Q: The target is the molybdopterin synthase sulfur carrier subunit from Planctomycetota: MQHLSDADRRRGRQTHLAPRPVPRAGLRPHARTGRPPQETHSRSGIIMIFHVRLFARARDLGGADHAALDLPNGATVADMRRRLVALHPQLADLAGKCAVAVDAEFADDNRVLTEGAEIALLPPVSGG

The starting design is a 91-residue minibinder: MSSKEERKMERLKRRRERFLVKARIYITEMQEVLKSPDKKKIRKAFKKKAKKYEELVKDYEELKKSFPDDKSLDFLLKLMLEIQKVRERLN

Here is the predicted structure of the unmutated complex.
């Protein structure tokens, strides 16, 4: 049975079952009810907010010193660039030209981002 | 090269990389502030980043011992020194 799945009578929602989380652990979200967090109570979990520091023209185009990006756990620098551009289309050309630093080290696009990472989008420096 | 020597070189390369990143951040932030006509804002930025500047100069001096011909280190130090000349004129 099994592989078609869903058979779903209609496709997506069939919800059968919500794949994985399931175990409803769900009930677990309340487990820490003692903590009045935070605004992140909006949803649970696996989506994290990363703040990317912007400088110079990127800051001007982004309209702020930082961009807040919602990304899933396990996202890479490449995913971060895509999300940044999705939220700030005017950065599309520049975002690919900037280096990315994570925790004060240059990071290539394959680097996985961890919670709490300090991320900066660094434009080229020039001087003369 | 032995495994021990490889790990030492990797640590040195990471230290160099961290300097390059931190120096670029310092330069970018200061070059942006220097565009402001507000001299009080500029003086405040130099005070706020004075410790960072001193740490970067110390890091440069140490890294040059291991990377004496590294033009990227020298280039970034040159830009940092050009920024400091502006501070001298604000006095």
């Amino acid at each position: 049975m099994q592989h078609l799945s869903d058979a779903d009578r209609r496709r997506g929602r069939q919800t059968h079952l919500a794949p994985r989380p399931v175990p409803r652990a769900g009930l677990r979200p309340h487990a820490r009810t003692g903590r009045p967090p935070q605004e992140t109570h909006s949803r649970s979990g696996i989506i994290m907010i990363f703040h990317v520091r912007l400088f110079a023209r990127a800051r001007d185009l982004g309209g702020a010193d930082h961009a807040a990006l919602d990304l899933p756990n396990g996202a890479t620098v490449a995913d971060m660039r895509r999300r940044l551009v999705a939220l700030h289309p005017q950065l599309a050309d520049l975002a690919g030209k900037c280096a990315v630093a994570v925790d004060a080290e240059f990071a290539d696009d394959n680097r996985v981002l961890t919670e709490g990472a300090e991320i900066a989008l660094l434009p080229p420096v020039s001087g003369g | 090269m032995s495994s021990k020597e490889e790990r030492k070189m990797e640590r040195l390369k990471r230290r160099r990389e961290r300097f390059l990143v931190k120096a670029r951040i310092y330069i970018t932030e200061m070059q942006e502030v220097l565009k402001s006509p507000d001299k009080k804002k500029i003086r405040k930025a130099f005070k706020k980043k004075a410790k960072k500047y001193e740490e970067l100069v110390k890091d440069y001096e140490e890294l040059k011992k291991s990377f004496p011909d590294d033009k990227s280190l020298d280039f970034l130090l040159k830009l940092m020194l050009e920024i400091q000349k502006v501070r001298e004129r604000l006095n």

Where do they meet?

A: The binder's first helix, with some help from its third, lies across the target's nonpolar Phe55, Ala56, Ala101, Phe106 and Leu122 to Val125. The target's charged Arg53, Arg59 and Glu105 also take part. All structures and outcomes here are computer predictions, not measurements.

Q: The first trial puts histidine in place of the binder's Val21, leucine in place of Ile25 and threonine in place of Glu29. Is binding diminished?

A: Yes, predicted binding is diminished, and the starting sequence remains the working design. Val21 nestles against the target's Ala101 and Ala104 to Phe106, Ile25 touches its Phe55 and Leu122, and Glu29 forms a salt bridge with its Arg53. The variant cannot be placed reliably, so its contacts are unknown.

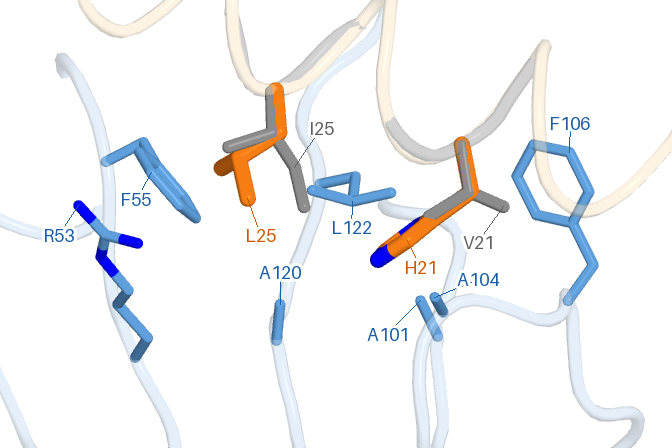
Histidine at 21 and leucine at 25, overlaid on the earlier pose near the target's Phe55, Phe106 and Leu122, with old side chains gray, new ones orange and target residues blue. The close-ups each come from a single predicted structure, whose polar contacts are dashed; the discussion ignores those that don't recur across predictions.

Q: How does binding shift, if at all, with phenylalanine in place of Thr28 and lysine in place of Phe75?

A: It shifts sharply upward in the prediction, and both edits are kept. Threonine reaches only the target's Phe55, whereas the ring also covers its Ala56, Leu122, Pro123 and Val125. Position 75 only grazes the target either way. Filling that nonpolar patch probably explains the gain, though the edits are not separated.

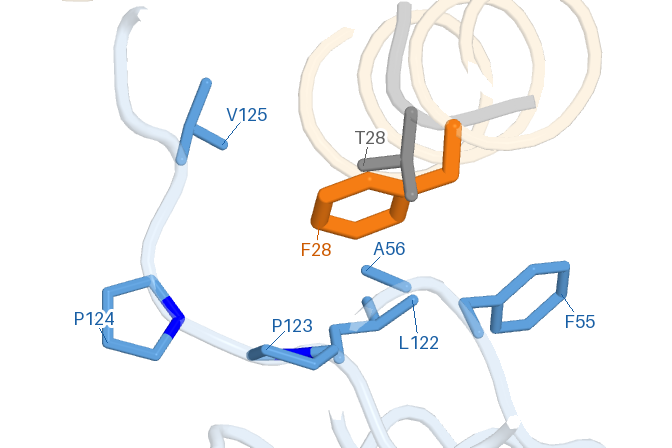
Phenylalanine at 28 with the target's Phe55, Ala56, Leu122, Pro123 and Val125.

Q: Does phenylalanine in place of Arg24 hurt or help?

A: It hurts predicted binding badly, so arginine stays. Arginine hydrogen-bonds to the target's backbone at Leu122 and Pro123 and touches its Val125. The ring gives up those bonds and lies against the target's Phe106, Leu122 and Val125. A rigid aromatic may fit this space poorly.

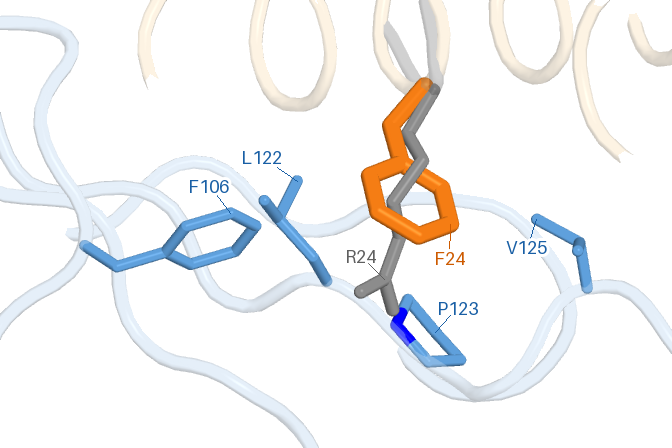
Phenylalanine at 24 near the target's Phe106, Leu122 and Val125.

Q: Compared with the working design, does binding improve with histidine in place of Arg18 and asparagine in place of Glu32?

A: No, computed binding declines, and neither is kept. Histidine trades a salt bridge with the target's Glu105 for a hydrogen bond and packing. Asparagine loses the salt bridge with the target's Arg59 and scarcely reaches it. Either lost charge pair could be responsible.

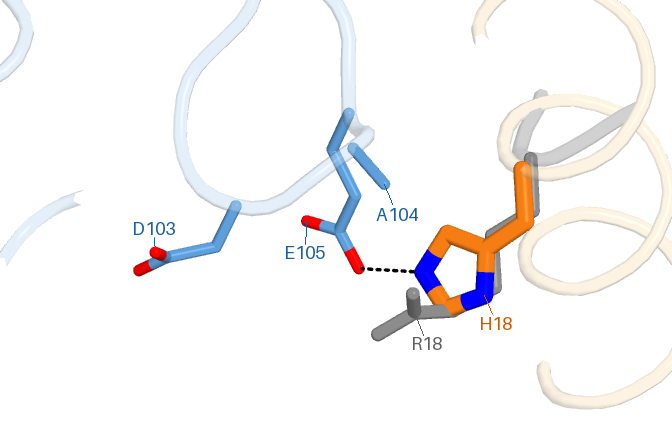
Histidine at 18 beside the target's Ala104 and Glu105.

Q: In which direction do lysine in place of Glu17 and isoleucine in place of Glu32 push binding?

A: Steeply downward, by prediction, so both are dropped. Position 17 rests on the target's Phe106 as before. Isoleucine touches the target's Phe55 and Arg59 but cannot form a salt bridge, and the binder's Ile25 loses contact with Phe55. The cost cannot be assigned to one edit.

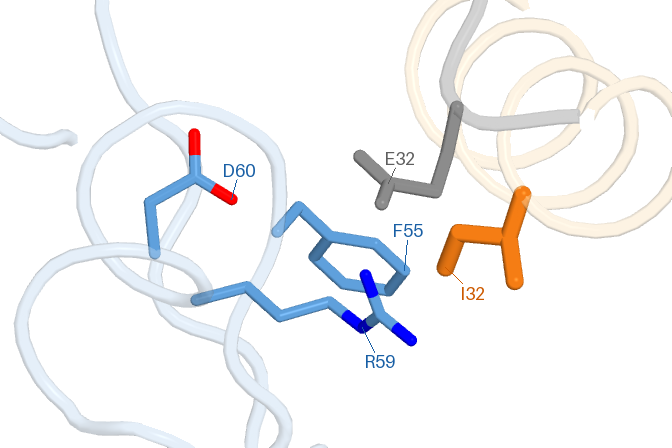
Isoleucine at 32 near the target's Phe55 and Arg59.

Q: Is binding diminished with tyrosine in place of Arg14 and valine in place of Arg24?

A: No, modelled binding is about the same, and the working design stands. Tyrosine hydrogen-bonds to the target's Glu105, but the salt bridges to it from the binder's Arg14 and Arg18 both vanish. Valine gives up arginine's backbone bonds and sits against the target's Leu122 and Val125. A gain may be masking a loss.

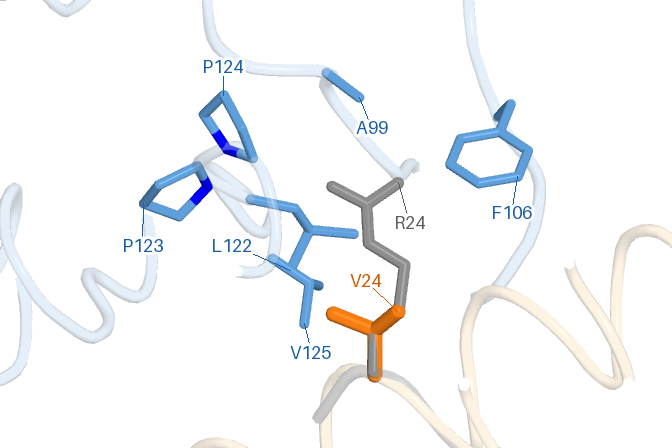
Valine at 24 by the target's Leu122, Pro123 and Val125.

Q: How does binding shift with isoleucine alone in place of Arg24?

A: It is predicted to shift upward, and the edit is carried forward. Isoleucine also exchanges the backbone hydrogen bonds for contact with the target's Leu122 and Val125. Those bonds are therefore dispensable, which suggests that phenylalanine's trouble is shape, and that a compact, branched side chain suits this spot.

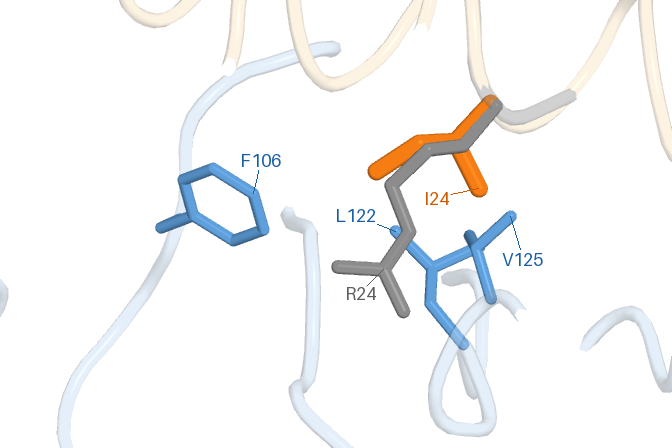
Isoleucine at 24 with the target's Phe106, Leu122 and Val125.

Q: Do glutamate in place of Arg7 and alanine in place of Glu10 hurt or help?

A: Neither, in the prediction, and they are set aside. These positions make no lasting contact with the target before or after. The pose moves and the binder's Glu17 gains a hydrogen bond to the target's Phe106 backbone, without evident benefit.

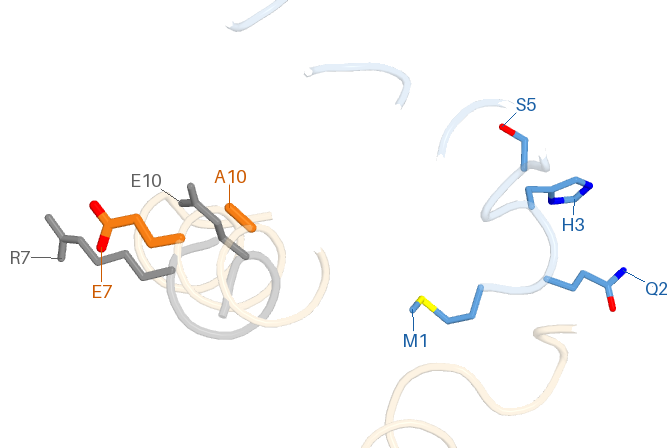
Glutamate at 7 and alanine at 10, with the target's Met1, Gln2, His3 and Ser5.

Q: Does binding improve with proline in place of Met1, serine in place of Glu17 and arginine in place of Glu32?

A: Yes, predicted binding improves, and all three join the working design. Position 1 has no steady contact. Serine hydrogen-bonds to the target's Phe106 backbone, where glutamate merely leans on that residue. Arginine forms a salt bridge with the target's Asp65 instead of its Arg59, despite lying near that like charge. The binder's Val21 also reaches the target's Leu122. No single edit can take the credit.

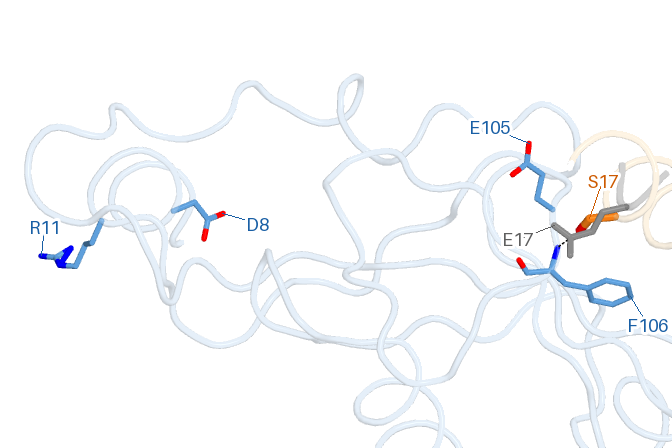
Serine at 17 beside the target's Glu105 and Phe106.

Q: Which way do valine in place of Arg14 and glycine in place of Phe28 push binding?

A: Far downward in the model, so neither is kept. Valine touches the target's Glu105 without a salt bridge. Glycine, having no side chain, abandons the target's Phe55 and Leu122. The binder's Ile24 changes partners, and its Glu29 loses the bridge to the target's Arg53. Emptying the nonpolar patch is the likelier cause, and glycine can also destabilize a helix.

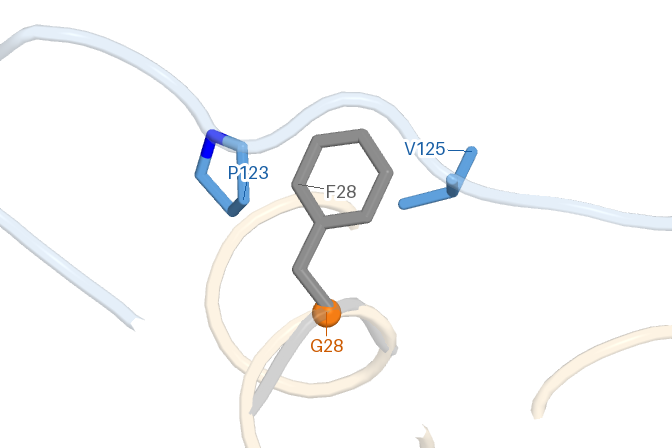
Glycine at 28 near the target's Pro123 and Val125.

Q: Is binding diminished with histidine in place of Ile24, methionine in place of Ile25 and leucine in place of Phe28?

A: Yes, it is predicted to weaken, and the edits are dropped. Histidine and methionine keep their predecessors' contacts, and histidine adds a hydrogen bond to the target's Pro123 backbone, but leucine no longer reaches that proline. The pose moves, and the binder's Arg32 loses its bridge to the target's Asp65. Together, these side chains may fit less snugly.

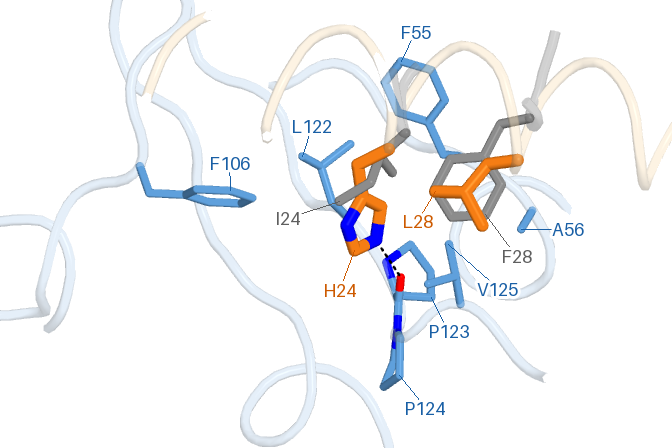
Leucine at 28 and histidine at 24 among the target's Phe55, Leu122, Pro123 and Val125.

Q: How does binding shift with methionine in place of Arg14, threonine in place of Leu20 and lysine in place of Ile24?

A: Computed binding shifts downward, leaving the working design unchanged. Methionine touches the target's Glu105 but cannot pair with its charge, while threonine still meets its Phe106. Lysine keeps the target's Val125 but loses its Leu122. The lost salt bridge and the thinner packing could each contribute.

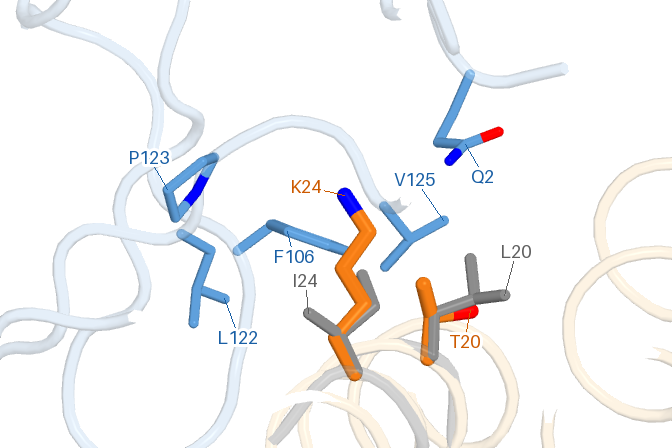
Lysine at 24 and threonine at 20 near the target's Phe106, Leu122 and Val125.

Q: Does lysine in place of Arg32 hurt or help?

A: Neither, as modelled, so arginine stays. Lysine preserves both the salt bridge with the target's Asp65 and the contact with its Arg59, so either long, positive side chain seems to serve.

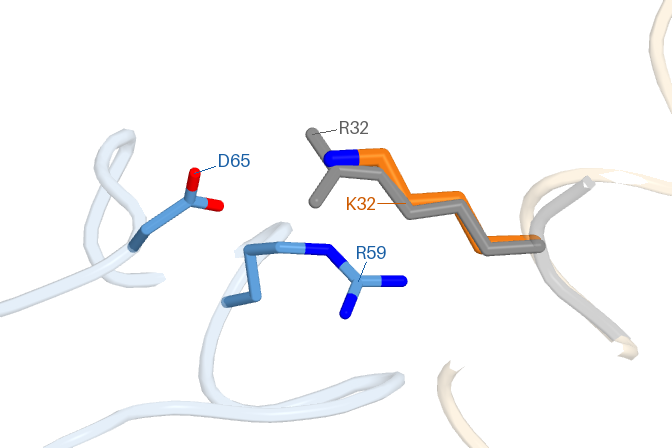
Lysine at 32 with the target's Arg59 and Asp65.

Q: Does binding improve with lysine in place of Leu20?

A: No, predicted binding is on a par, and leucine stays. Both rest on the target's Phe106, and lysine's hydrocarbon stem can probably stand in for leucine.

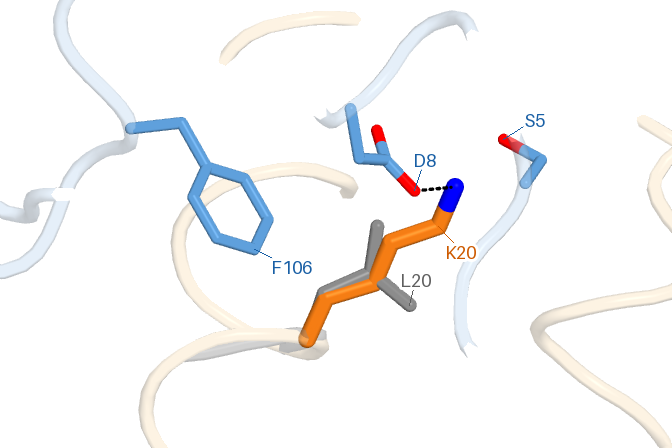
Lysine at 20 near the target's Phe106.

Q: Which way do tyrosine in place of Arg32 and valine in place of Lys75 push binding?

A: Nowhere; predicted binding stays put, and neither is adopted. Tyrosine lies against the target's Arg59, shedding both the like-charge pairing and the bridge to its Asp65. Valine loses the hydrogen bond that lysine by now makes to the target's Val125 backbone. Neither polar link appears essential, though relieved repulsion may offset their loss.

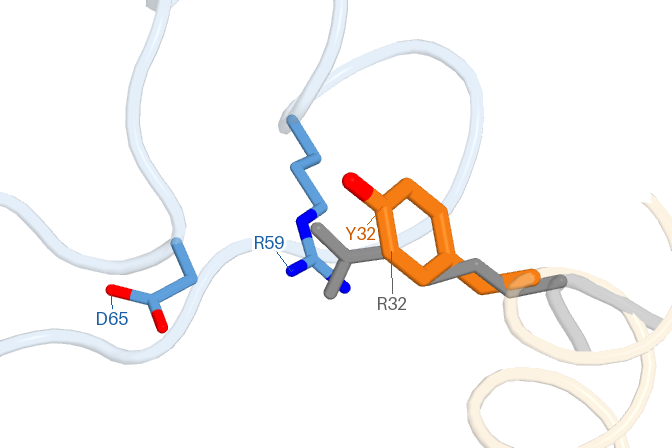
Tyrosine at 32 with the target's Arg59 and Asp65.

Q: Is binding diminished with valine in place of Leu79?

A: No, it is essentially undiminished in the prediction, and leucine stays. Leucine touches the target's Val125 and Gly127, while the shorter valine only brushes Val125. The binder's Leu76 comes into contact with that residue, perhaps compensating.

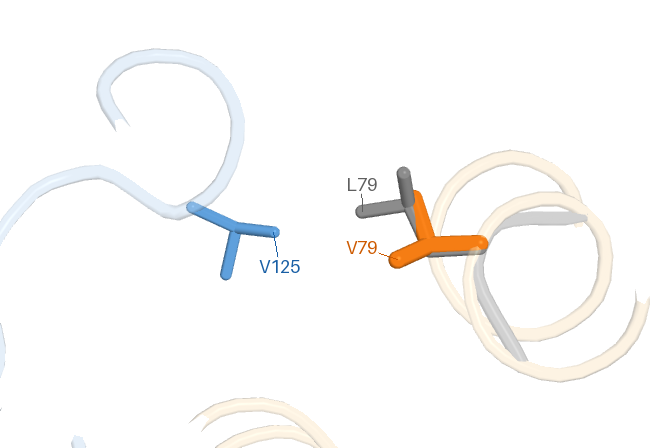
Valine at 79 near the target's Val125.

Q: Which design is best overall?

A: The working design from the ninth trial: PSSKEERKMERLKRRRSRFLVKAIIYIFEMQRVLKSPDKKKIRKAFKKKAKKYEELVKDYEELKKSFPDDKSLDKLLKLMLEIQKVRERLN

It carries Pro1, Ser17, Ile24, Phe28, Arg32 and Lys75. It is predicted to bind far better than the starting design, with a confidently modelled interface.

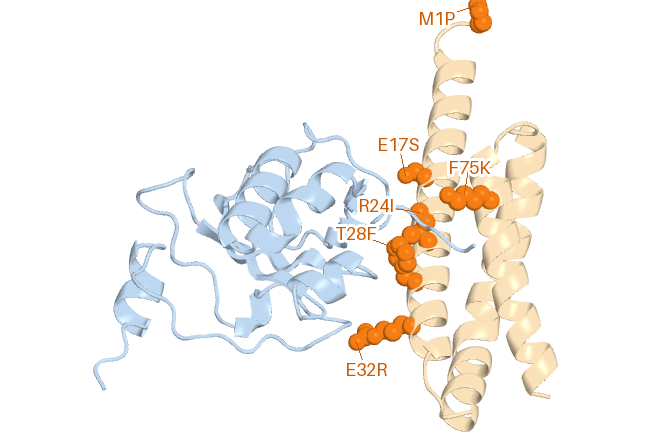
The final complex, with the target pale blue, the binder pale orange and side chains that differ from the start as orange spheres.

Q: What does this target want from a binder?

A: The predictions favor a nonpolar core on the binder's first helix: a large aromatic at 28 over the target's Phe55, Ala56, Leu122, Pro123 and Val125, a compact isoleucine at 24, and Val21 and Ile25 alongside. Only the choice at 24 is isolated by a single edit.

Around that core, the best design sets Arg14 and Arg18 against the target's Glu105, Glu29 against its Arg53, and Ser17 against its Phe106 backbone. Binder position 32 accepts arginine, lysine or, with a companion edit, tyrosine, and positions 20, 75 and 79 tolerate the alternatives tried against their final residues.

The predictions argue against phenylalanine at 24 and, less certainly because other edits come along, against shrinking Phe28, putting histidine or lysine at 24, or replacing Val21, Ile25 and Glu29 together.